# Side-chain changes in a minibinder against a DUF2169 protein

The target is a bacterial DUF2169 domain-containing protein.

Target sequence: MDRFEVALYPPLAECPPERRSYRQAHLAINGQSLLELVRTAEEPWARAEYLERLPEFENPDEFRFEPGDYHYLPASWLLLPSLELLGRPRDPGFALELGDPRRSKATVLGCTCGIVQCWFVQVRVTVRAEVVEWSEFGQFHRPHWHYGLGPFTFDRRQYEAQLVPQEAEPGAAPDTAR

Starting binder: MSYSIRSLMEKLREKGKSDEEMEEEIIEVFDELQKEFPDFDLDEIALYFYKLVIELGINPSRVHRIVHRIFRR

Modelled complex:
């Protein structure tokens, strides 16, 4: 069984009361930061794309090699009452055609610009009786990138306990928590 | 996709543009998308915009860097 952990950042002691509802959910799998897992998985794909497309540009600075360039999401996107990580992700509406398999995938990392679905990573969350499975990691705009991450299988009770929006507790956020 | 959005997106495919020129064009595209889809929130607009970027073969990484400048300014 893999281990899923959520910690809210910044820590409560460092967060002004008026900003506490905007804290970000830092995610870890088996004690490793999700951002670092994704960065490592993306590196060969981002490098190949950079090298392949470099001749298309007069100025090399027009196209950069930036694997893992994402941000953790606000707690409100991922934690209860949101069902994003419980197999009922937000509806993309008219932006995707019916039948697009990405319509049912959860967004787990978002763009650093503050518009989550500007540049983002998805995963398929499958909830079963006693387990939750994460599979099919993918960059939304790069369907041909294969991450080689997972599938991960989490104990459902432990997983769901991480989705309750609380103060940081023992069992802290990935790598940087508590 | 409206004819005006298609026309604006085709301008983004033109080579030799500065980041500043592309920034102005991208802002214009977002404005037109918001007019065409007034019920979309900004995440839905961005999702549709990047779908068009990919379909038209526009460099999504460069576009992303410029979009980042627009919304982080």
């Amino acid at each position: 069984m893999d281990r899923f952990e959520v910690a809210l950042y910044p820590p409560l002691a460092e967060c002004p009361p008026e900003r506490r509802s905007y804290r970000q959910a830092h995610l870890a799998i088996n004690g490793q930061s999700l951002l670092e897992l994704v960065r490592t998985a993306e590196e060969p794909w981002a490098r190949a794309e950079y090298l392949e497309r470099l001749p298309e540009f007069e100025n090399p600075d027009e196209f950069r090699f930036e694997p893992g360039d994402y941000h953790y999401l606000p707690a409100s996107w991922l934690l209860l009452p949101s069902l994003e990580l419980l197999g009922r992700p937000r509806d993309p509406g008219f932006a995707l055609e019916l039948g697009d398999p990405r319509r049912s995938k959860a967004t787990v990392l978002g763009c650093t610009c503050g518009i989550v679905q500007c540049w983002f990573v998805q995963v398929r969350v499958t909830v079963r009786a006693e387990v939750v499975e994460w599979s099919e990691f993918g960059q939304f705009h790069r369907p041909h990138w294969h991450y080689g991450l997972g599938p991960f299988t989490f104990d459902r009770r432990q997983y769901e306990a991480q989705l309750v929006p609380q103060e940081a507790e023992p069992g802290a956020a990935p790598d940087t928590a508590r | 996709m409206s004819y005006s959005i298609r026309s604006l997106m085709e301008k983004l495919r033109e080579k030799g543009k500065s980041d500043e020129e592309m920034e102005e064009e991208i802002i214009e595209v977002f404005d037109e998308l918001q007019k065409e889809f007034p019920d979309f929130d900004l995440d839905e607009i961005a999702l549709y915009f990047y779908k068009l970027v990919i379909e038209l073969g526009i460099n999504p990484s460069r576009v992303h860097r410029i979009v980042h400048r627009i919304f982080r300014r």

Every structure and binding effect described here is predicted by computation, and none is measured.

## Helix 4 and the target's Trp119

In mutant 1, glutamine in place of the binder's Glu44, isoleucine in place of Ser61 and lysine in place of His64 appear to improve predicted binding greatly. Lys64 keeps histidine's contact with target Trp119 and adds a salt bridge to target Asp69. Ile61 gives up a hydrogen bond to target Arg142 but lies against the target's Phe63 and Glu49, while Gln44 settles against target Pro92. Charge pairing and added nonpolar surface may both contribute. This mutant becomes the reference, the design that subsequent changes build on and are compared with.

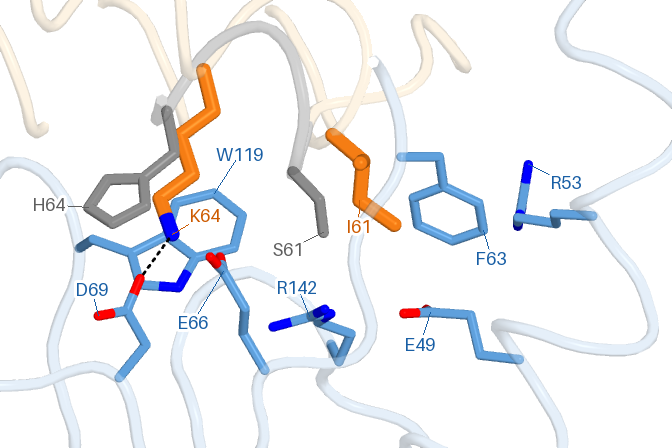
Isoleucine at 61 and lysine at 64 near target Phe63, Asp69 and Trp119, with old side chains gray, new ones orange and target residues blue. Each close-up shows one of several predicted models, with close polar atoms joined by dashes; the text follows the consensus of the predictions, so the two can differ.

## Helix 3 and its neighbors

If mutant 2 puts lysine in place of Tyr50, leucine in place of Ile54 and glutamine in place of Glu55, binding is expected to fall sharply. Tyr50 rests against the target's Cys118, Trp119 and His141. Lysine hydrogen-bonds to the Cys118 backbone but loses Trp119, suggesting that a slender chain cannot replace the ring. Leu54 trades target Phe140 for Pro143, and position 55 stays off the interface.

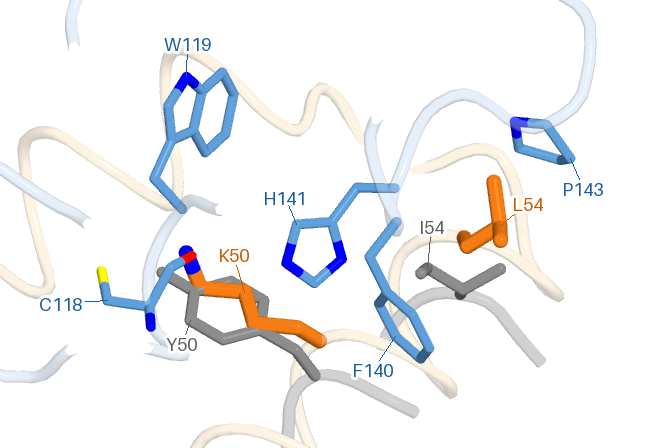
Lysine at 50 and leucine at 54 with target Cys118, Trp119, Phe140 and His141.

Mutant 3 has tyrosine in place of Asp41, histidine in place of Tyr50 and tyrosine in place of Lys51. What follows for predicted binding is severe impairment. The salt bridge from Asp41 to target Arg90 disappears, and neither new tyrosine finds a stable partner. His50 hydrogen-bonds to target Arg102 but leaves the target's Cys118 and Trp119.

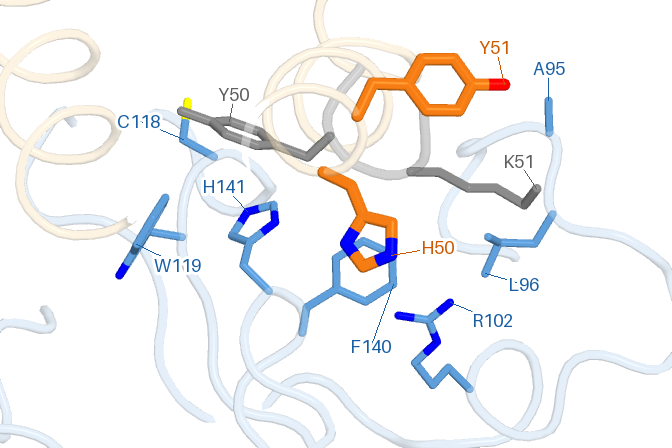
Histidine at 50 and tyrosine at 51 with target Arg102, Cys118, Trp119 and His141.

Our model suggests that mutant 4, with glycine in place of Asp43 and tryptophan in place of both Tyr50 and Phe71, recognizes the target about as well as the reference. Trp50 retains tyrosine's partners and hydrogen-bonds to the target's Cys118 backbone, possibly offsetting the loss of Asp43's hydrogen bonds to the backbone of target Val116 and Gln117. Trp71 keeps only target Ile115. The reference is unchanged.

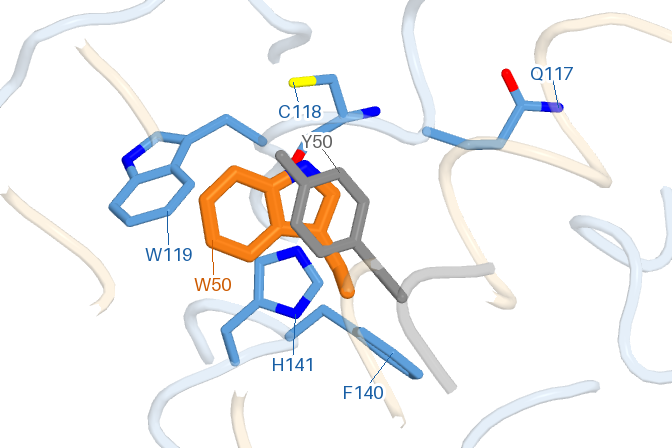
Tryptophan at 50 beside target Cys118, Trp119 and His141.

In mutant 5, serine in place of Asp43, leucine in place of Phe71 and aspartate in place of Arg73 appear to impair modelled binding. The binder shifts, and Ser43 lacks aspartate's backbone hydrogen bonds. Leu71 touches target Ile115 but loses the target's Cys113 and Cys118, while position 73 has no lasting contact. Mutant 4 tolerates similar losses, so these alone do not explain the decline.

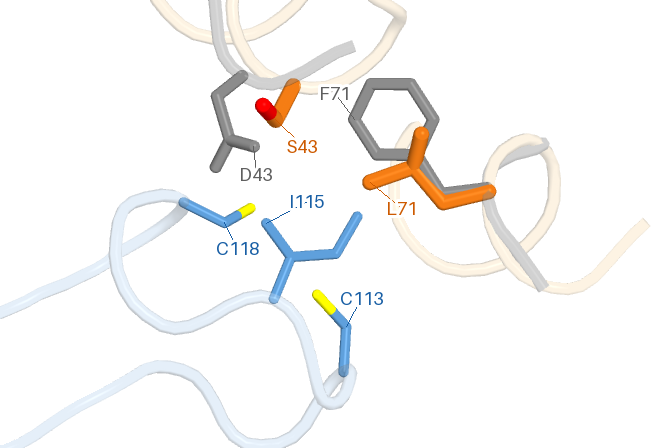
Serine at 43 and leucine at 71 near target Cys113, Ile115 and Cys118, with the old binder superposed on the new pose.

## The flanking loops and nearby helical positions

If mutant 6 introduces tryptophan in place of Phe40, glutamine in place of Asn59 and isoleucine in place of Val67, binding is predicted to rise substantially. Asn59 only grazes the target's Arg53 and Glu56, whereas the longer glutamine lies along Arg53 and hydrogen-bonds to Glu56. Ile67 likewise firms up a marginal contact with target Cys118, and Trp40 offers target Phe94 a larger ring. Tyr50 also gains a hydrogen bond to the Cys118 backbone. Slightly larger side chains of similar chemistry seem to close gaps, though no change is tested alone. All three carry forward into the new reference.

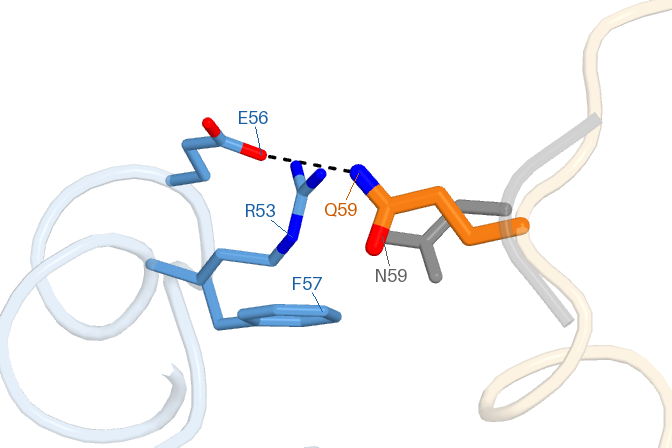
Glutamine at 59 with target Arg53, Glu56 and Phe57.

Mutant 7 carries glutamine in place of Leu42, arginine in place of Gln44 and proline in place of Arg65. The computed result is much weaker binding. Arg44 gains a salt bridge to target Asp91, but the pose moves and Tyr50 loses its hydrogen bond. Gln42 puts a polar group against the target's nonpolar Ile115, and Pro65, no longer brushing target Glu62, may distort helix 4.

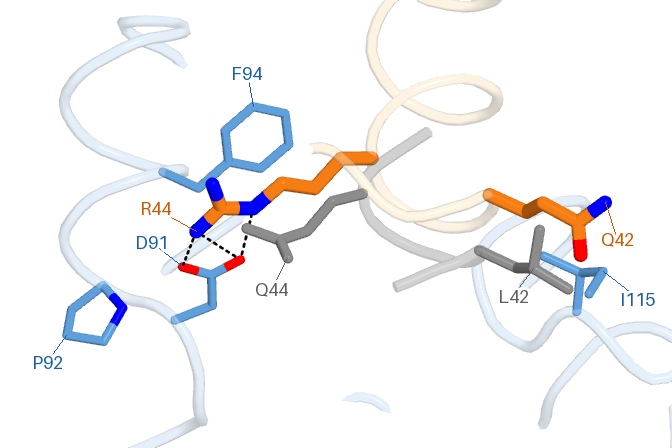
Arginine at 44 and glutamine at 42 near target Asp91, Phe94 and Ile115.

Our model suggests that phenylalanine in place of Trp40, tryptophan in place of Asp41 and lysine in place of Arg65, combined in mutant 8, strongly hinder recognition. Lys65 forms a salt bridge with target Glu62, and Phe40 still meets target Phe94. Trp41, however, lies against target Arg90 without balancing its charge, a plausible cost alongside the smaller ring at 40.

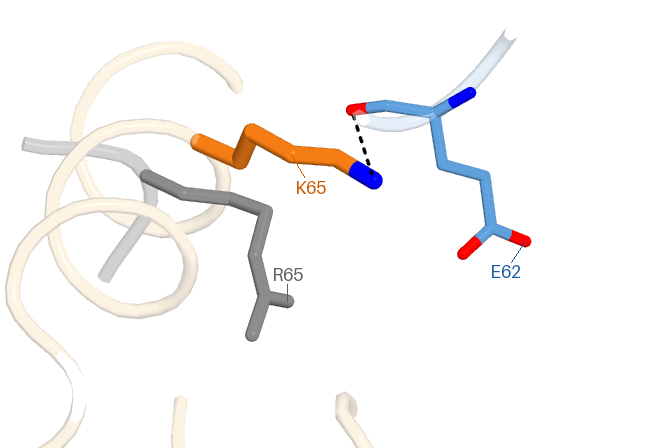
Lysine at 65 beside target Glu62.

In mutant 9, leucine in place of Asp41 and phenylalanine in place of both Tyr50 and Ile61 appear to impair predicted binding severely. No reliable pose emerges, so only the chemistry can be weighed. Leucine cannot form a salt bridge with target Arg90, Phe50 lacks the hydroxyl to bond with target Cys118, and Phe61 may crowd the target's Phe63 and Trp119.

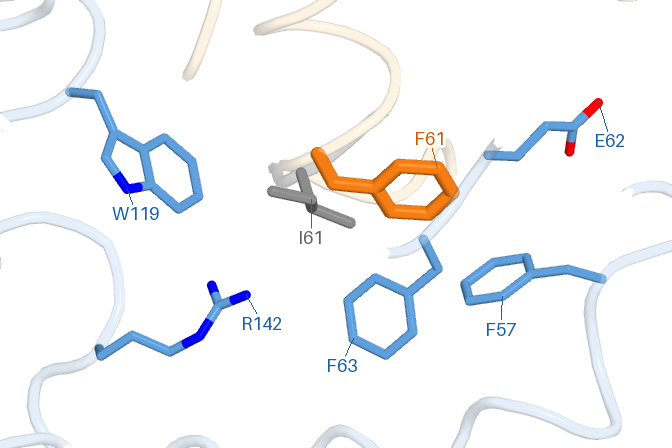
Phenylalanine at 61 with target Phe57, Phe63 and Trp119.

If mutant 10 places valine instead of Ile5, arginine instead of Gln59 and isoleucine instead of Arg65, binding is expected to stay flat. Arg59 forms a salt bridge with target Glu56 but brings positive charge close to target Arg53, and these effects may cancel. Ile65 gains contact with the target's Phe57 and Glu62, while Lys64 loses its salt bridge. Position 5 is off the interface. The reference stays as it is.

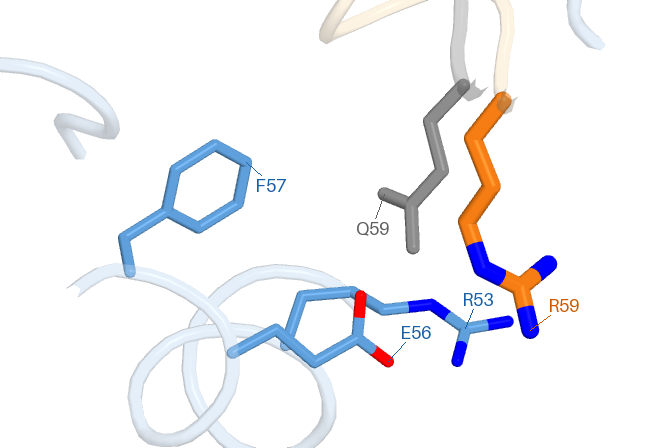
Arginine at 59 with target Arg53, Glu56 and Phe57.

Mutant 11 has phenylalanine in place of Lys51, leucine in place of Gln59 and phenylalanine in place of His68. What follows is a large predicted impairment, with the binder's placement uncertain. Unlike glutamine or arginine, Leu59 offers target Glu56 no polar partner. The new rings may also fit poorly where Lys51 skims target Phe94 and His68 meets the target's Cys111 and Cys113.

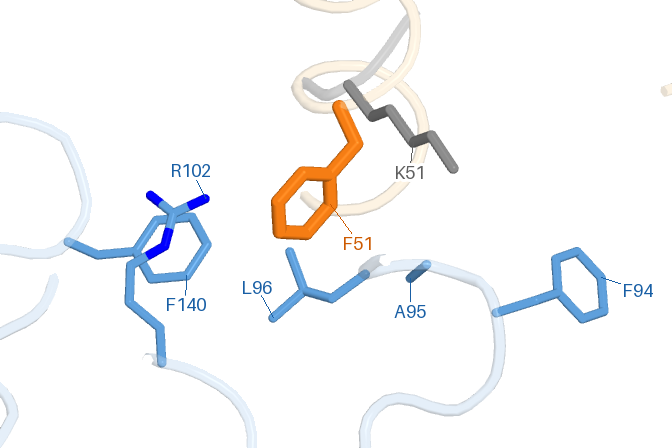
Phenylalanine at 51, superposed on the reference pose, near target Phe94, Ala95 and Phe140.

## The target's surface from Arg90 to Phe120

Our model suggests that mutant 12, with asparagine in place of Leu42, phenylalanine in place of Leu47 and serine in place of Tyr48, recognizes the target far less well. Phe47 keeps leucine's partners, the target's Gln117, Phe120 and Phe140, and also reaches Pro92, Ala95 and Leu96. Yet Ser48 largely vacates the target's Phe94 and Ala95, and Asn42 sets a polar group against target Ile115. The lost nonpolar cover may outweigh the added contacts.

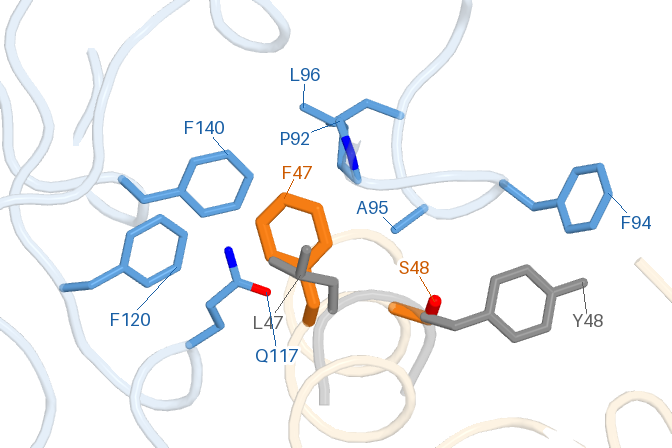
Phenylalanine at 47 and serine at 48 among target Phe94, Ala95, Phe120 and Phe140.

In mutant 13, serine in place of Asp43, glutamate in place of Lys64 and tyrosine in place of Phe71 appear to weaken modelled binding greatly. The pose is unresolved. Serine forfeits the salt bridge that Asp43 makes with target Arg90 in this reference, and Glu64 would probably repel target Asp69. Tyr71 adds a hydroxyl near target Ile115.

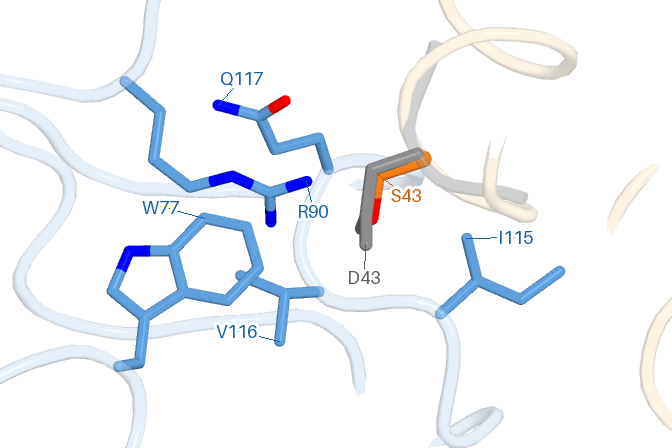
Serine at 43, superposed on the reference pose, near target Arg90, Val116 and Gln117.

If mutant 14 brings arginine in place of Glu14, serine in place of Asp41 and histidine in place of Tyr50, binding is predicted to go down. Ser41 loses target Arg90, and position 14 remains out of contact. In a shifted pose, His50 hydrogen-bonds to the target's His141 and the backbone of Gln117 and Cys118, apparently without making up for the losses.

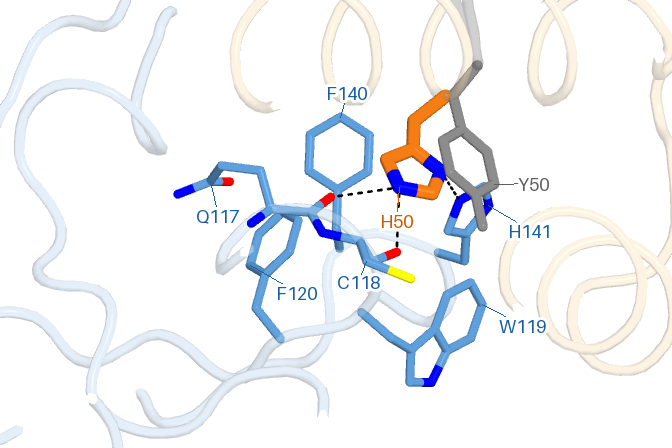
Histidine at 50 with target Gln117, Cys118, Trp119 and His141.

Mutant 15 carries isoleucine in place of Asp43, asparagine in place of Pro60 and phenylalanine in place of Ile67. The predicted consequence is much poorer binding, without a dependable pose. Isoleucine would bring a nonpolar side chain to the backbone groups of target Val116 and Gln117. Asn60 removes the ring touching the target's Trp119 and His141, and Phe67 may be too bulky beside target Cys118.

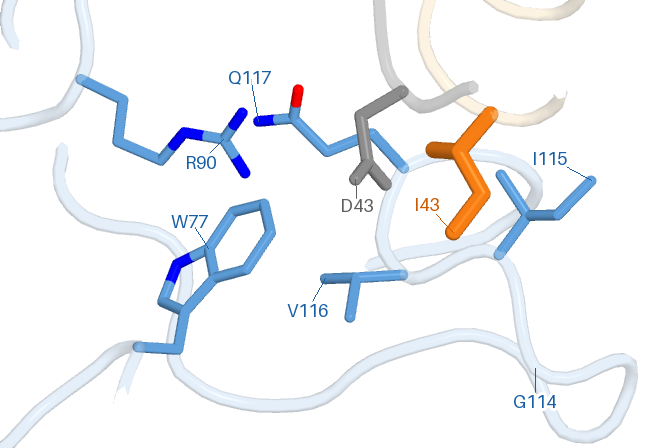
Isoleucine at 43, superposed on the reference pose, near target Arg90, Val116 and Gln117.

Our model suggests that serine in place of Phe37, tryptophan in place of Asp43 and leucine in place of Lys64, together in mutant 16, strongly hinder recognition. The binder cannot be placed with confidence. Ser37 removes a ring from target Phe94, Trp43 may overfill aspartate's polar site, and Leu64 cannot pair with target Asp69.

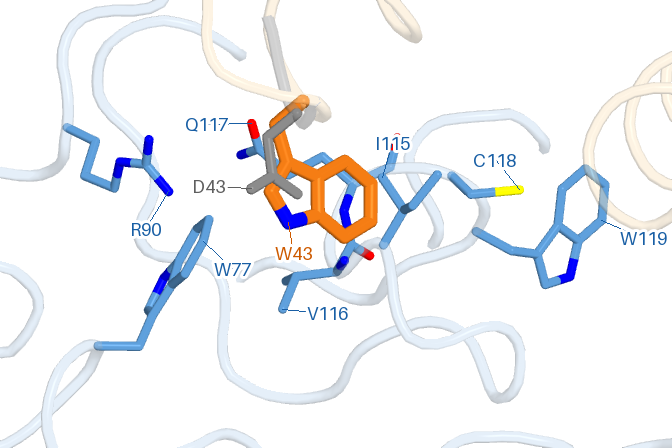
Tryptophan at 43, superposed on the reference pose, near target Trp77, Arg90 and Gln117.

## The complete interface

The best design is mutant 6, which carries Trp40, Gln44, Gln59, Ile61, Lys64 and Ile67. Its interface is modelled with confidence, and its predicted binding far exceeds that of the starting binder.

Final binder: MSYSIRSLMEKLREKGKSDEEMEEEIIEVFDELQKEFPDWDLDQIALYFYKLVIELGIQPIRVKRIIHRIFRR

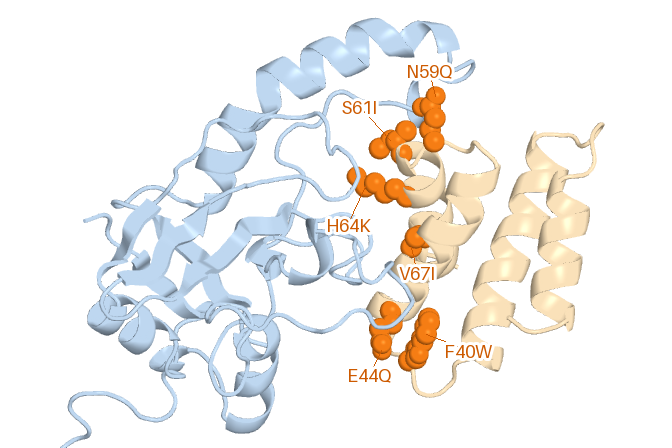
The final complex, with the target pale blue, the binder pale orange and side chains that differ from the start as orange spheres.

Because changes always come in groups, the preferences at single positions are inferred. The predictions favor aromatic binder residues at 37, 40 and 48 around target Phe94, nonpolar ones at 42 and 71 against target Ile115, and leucine at 47 by target Phe120 and Phe140. Around the target's Cys118 and Trp119, they favor Pro60, Ile61, Ile67 and a large, hydrogen-bonding ring at 50, either tyrosine or tryptophan.

Among polar positions, they favor Asp41 facing target Arg90, Lys64 facing target Asp69, and a long hydrogen-bond donor at 59 for target Glu56. Aspartate suits position 43 beside the backbone of target Val116 and Gln117, although glycine is tolerated in one combination.

The predictions argue against replacing Asp41 or Lys64, against bulky nonpolar groups at 43, polar groups at 42 and proline within helix 4 at 65, and against buying a new salt bridge at the expense of established contacts.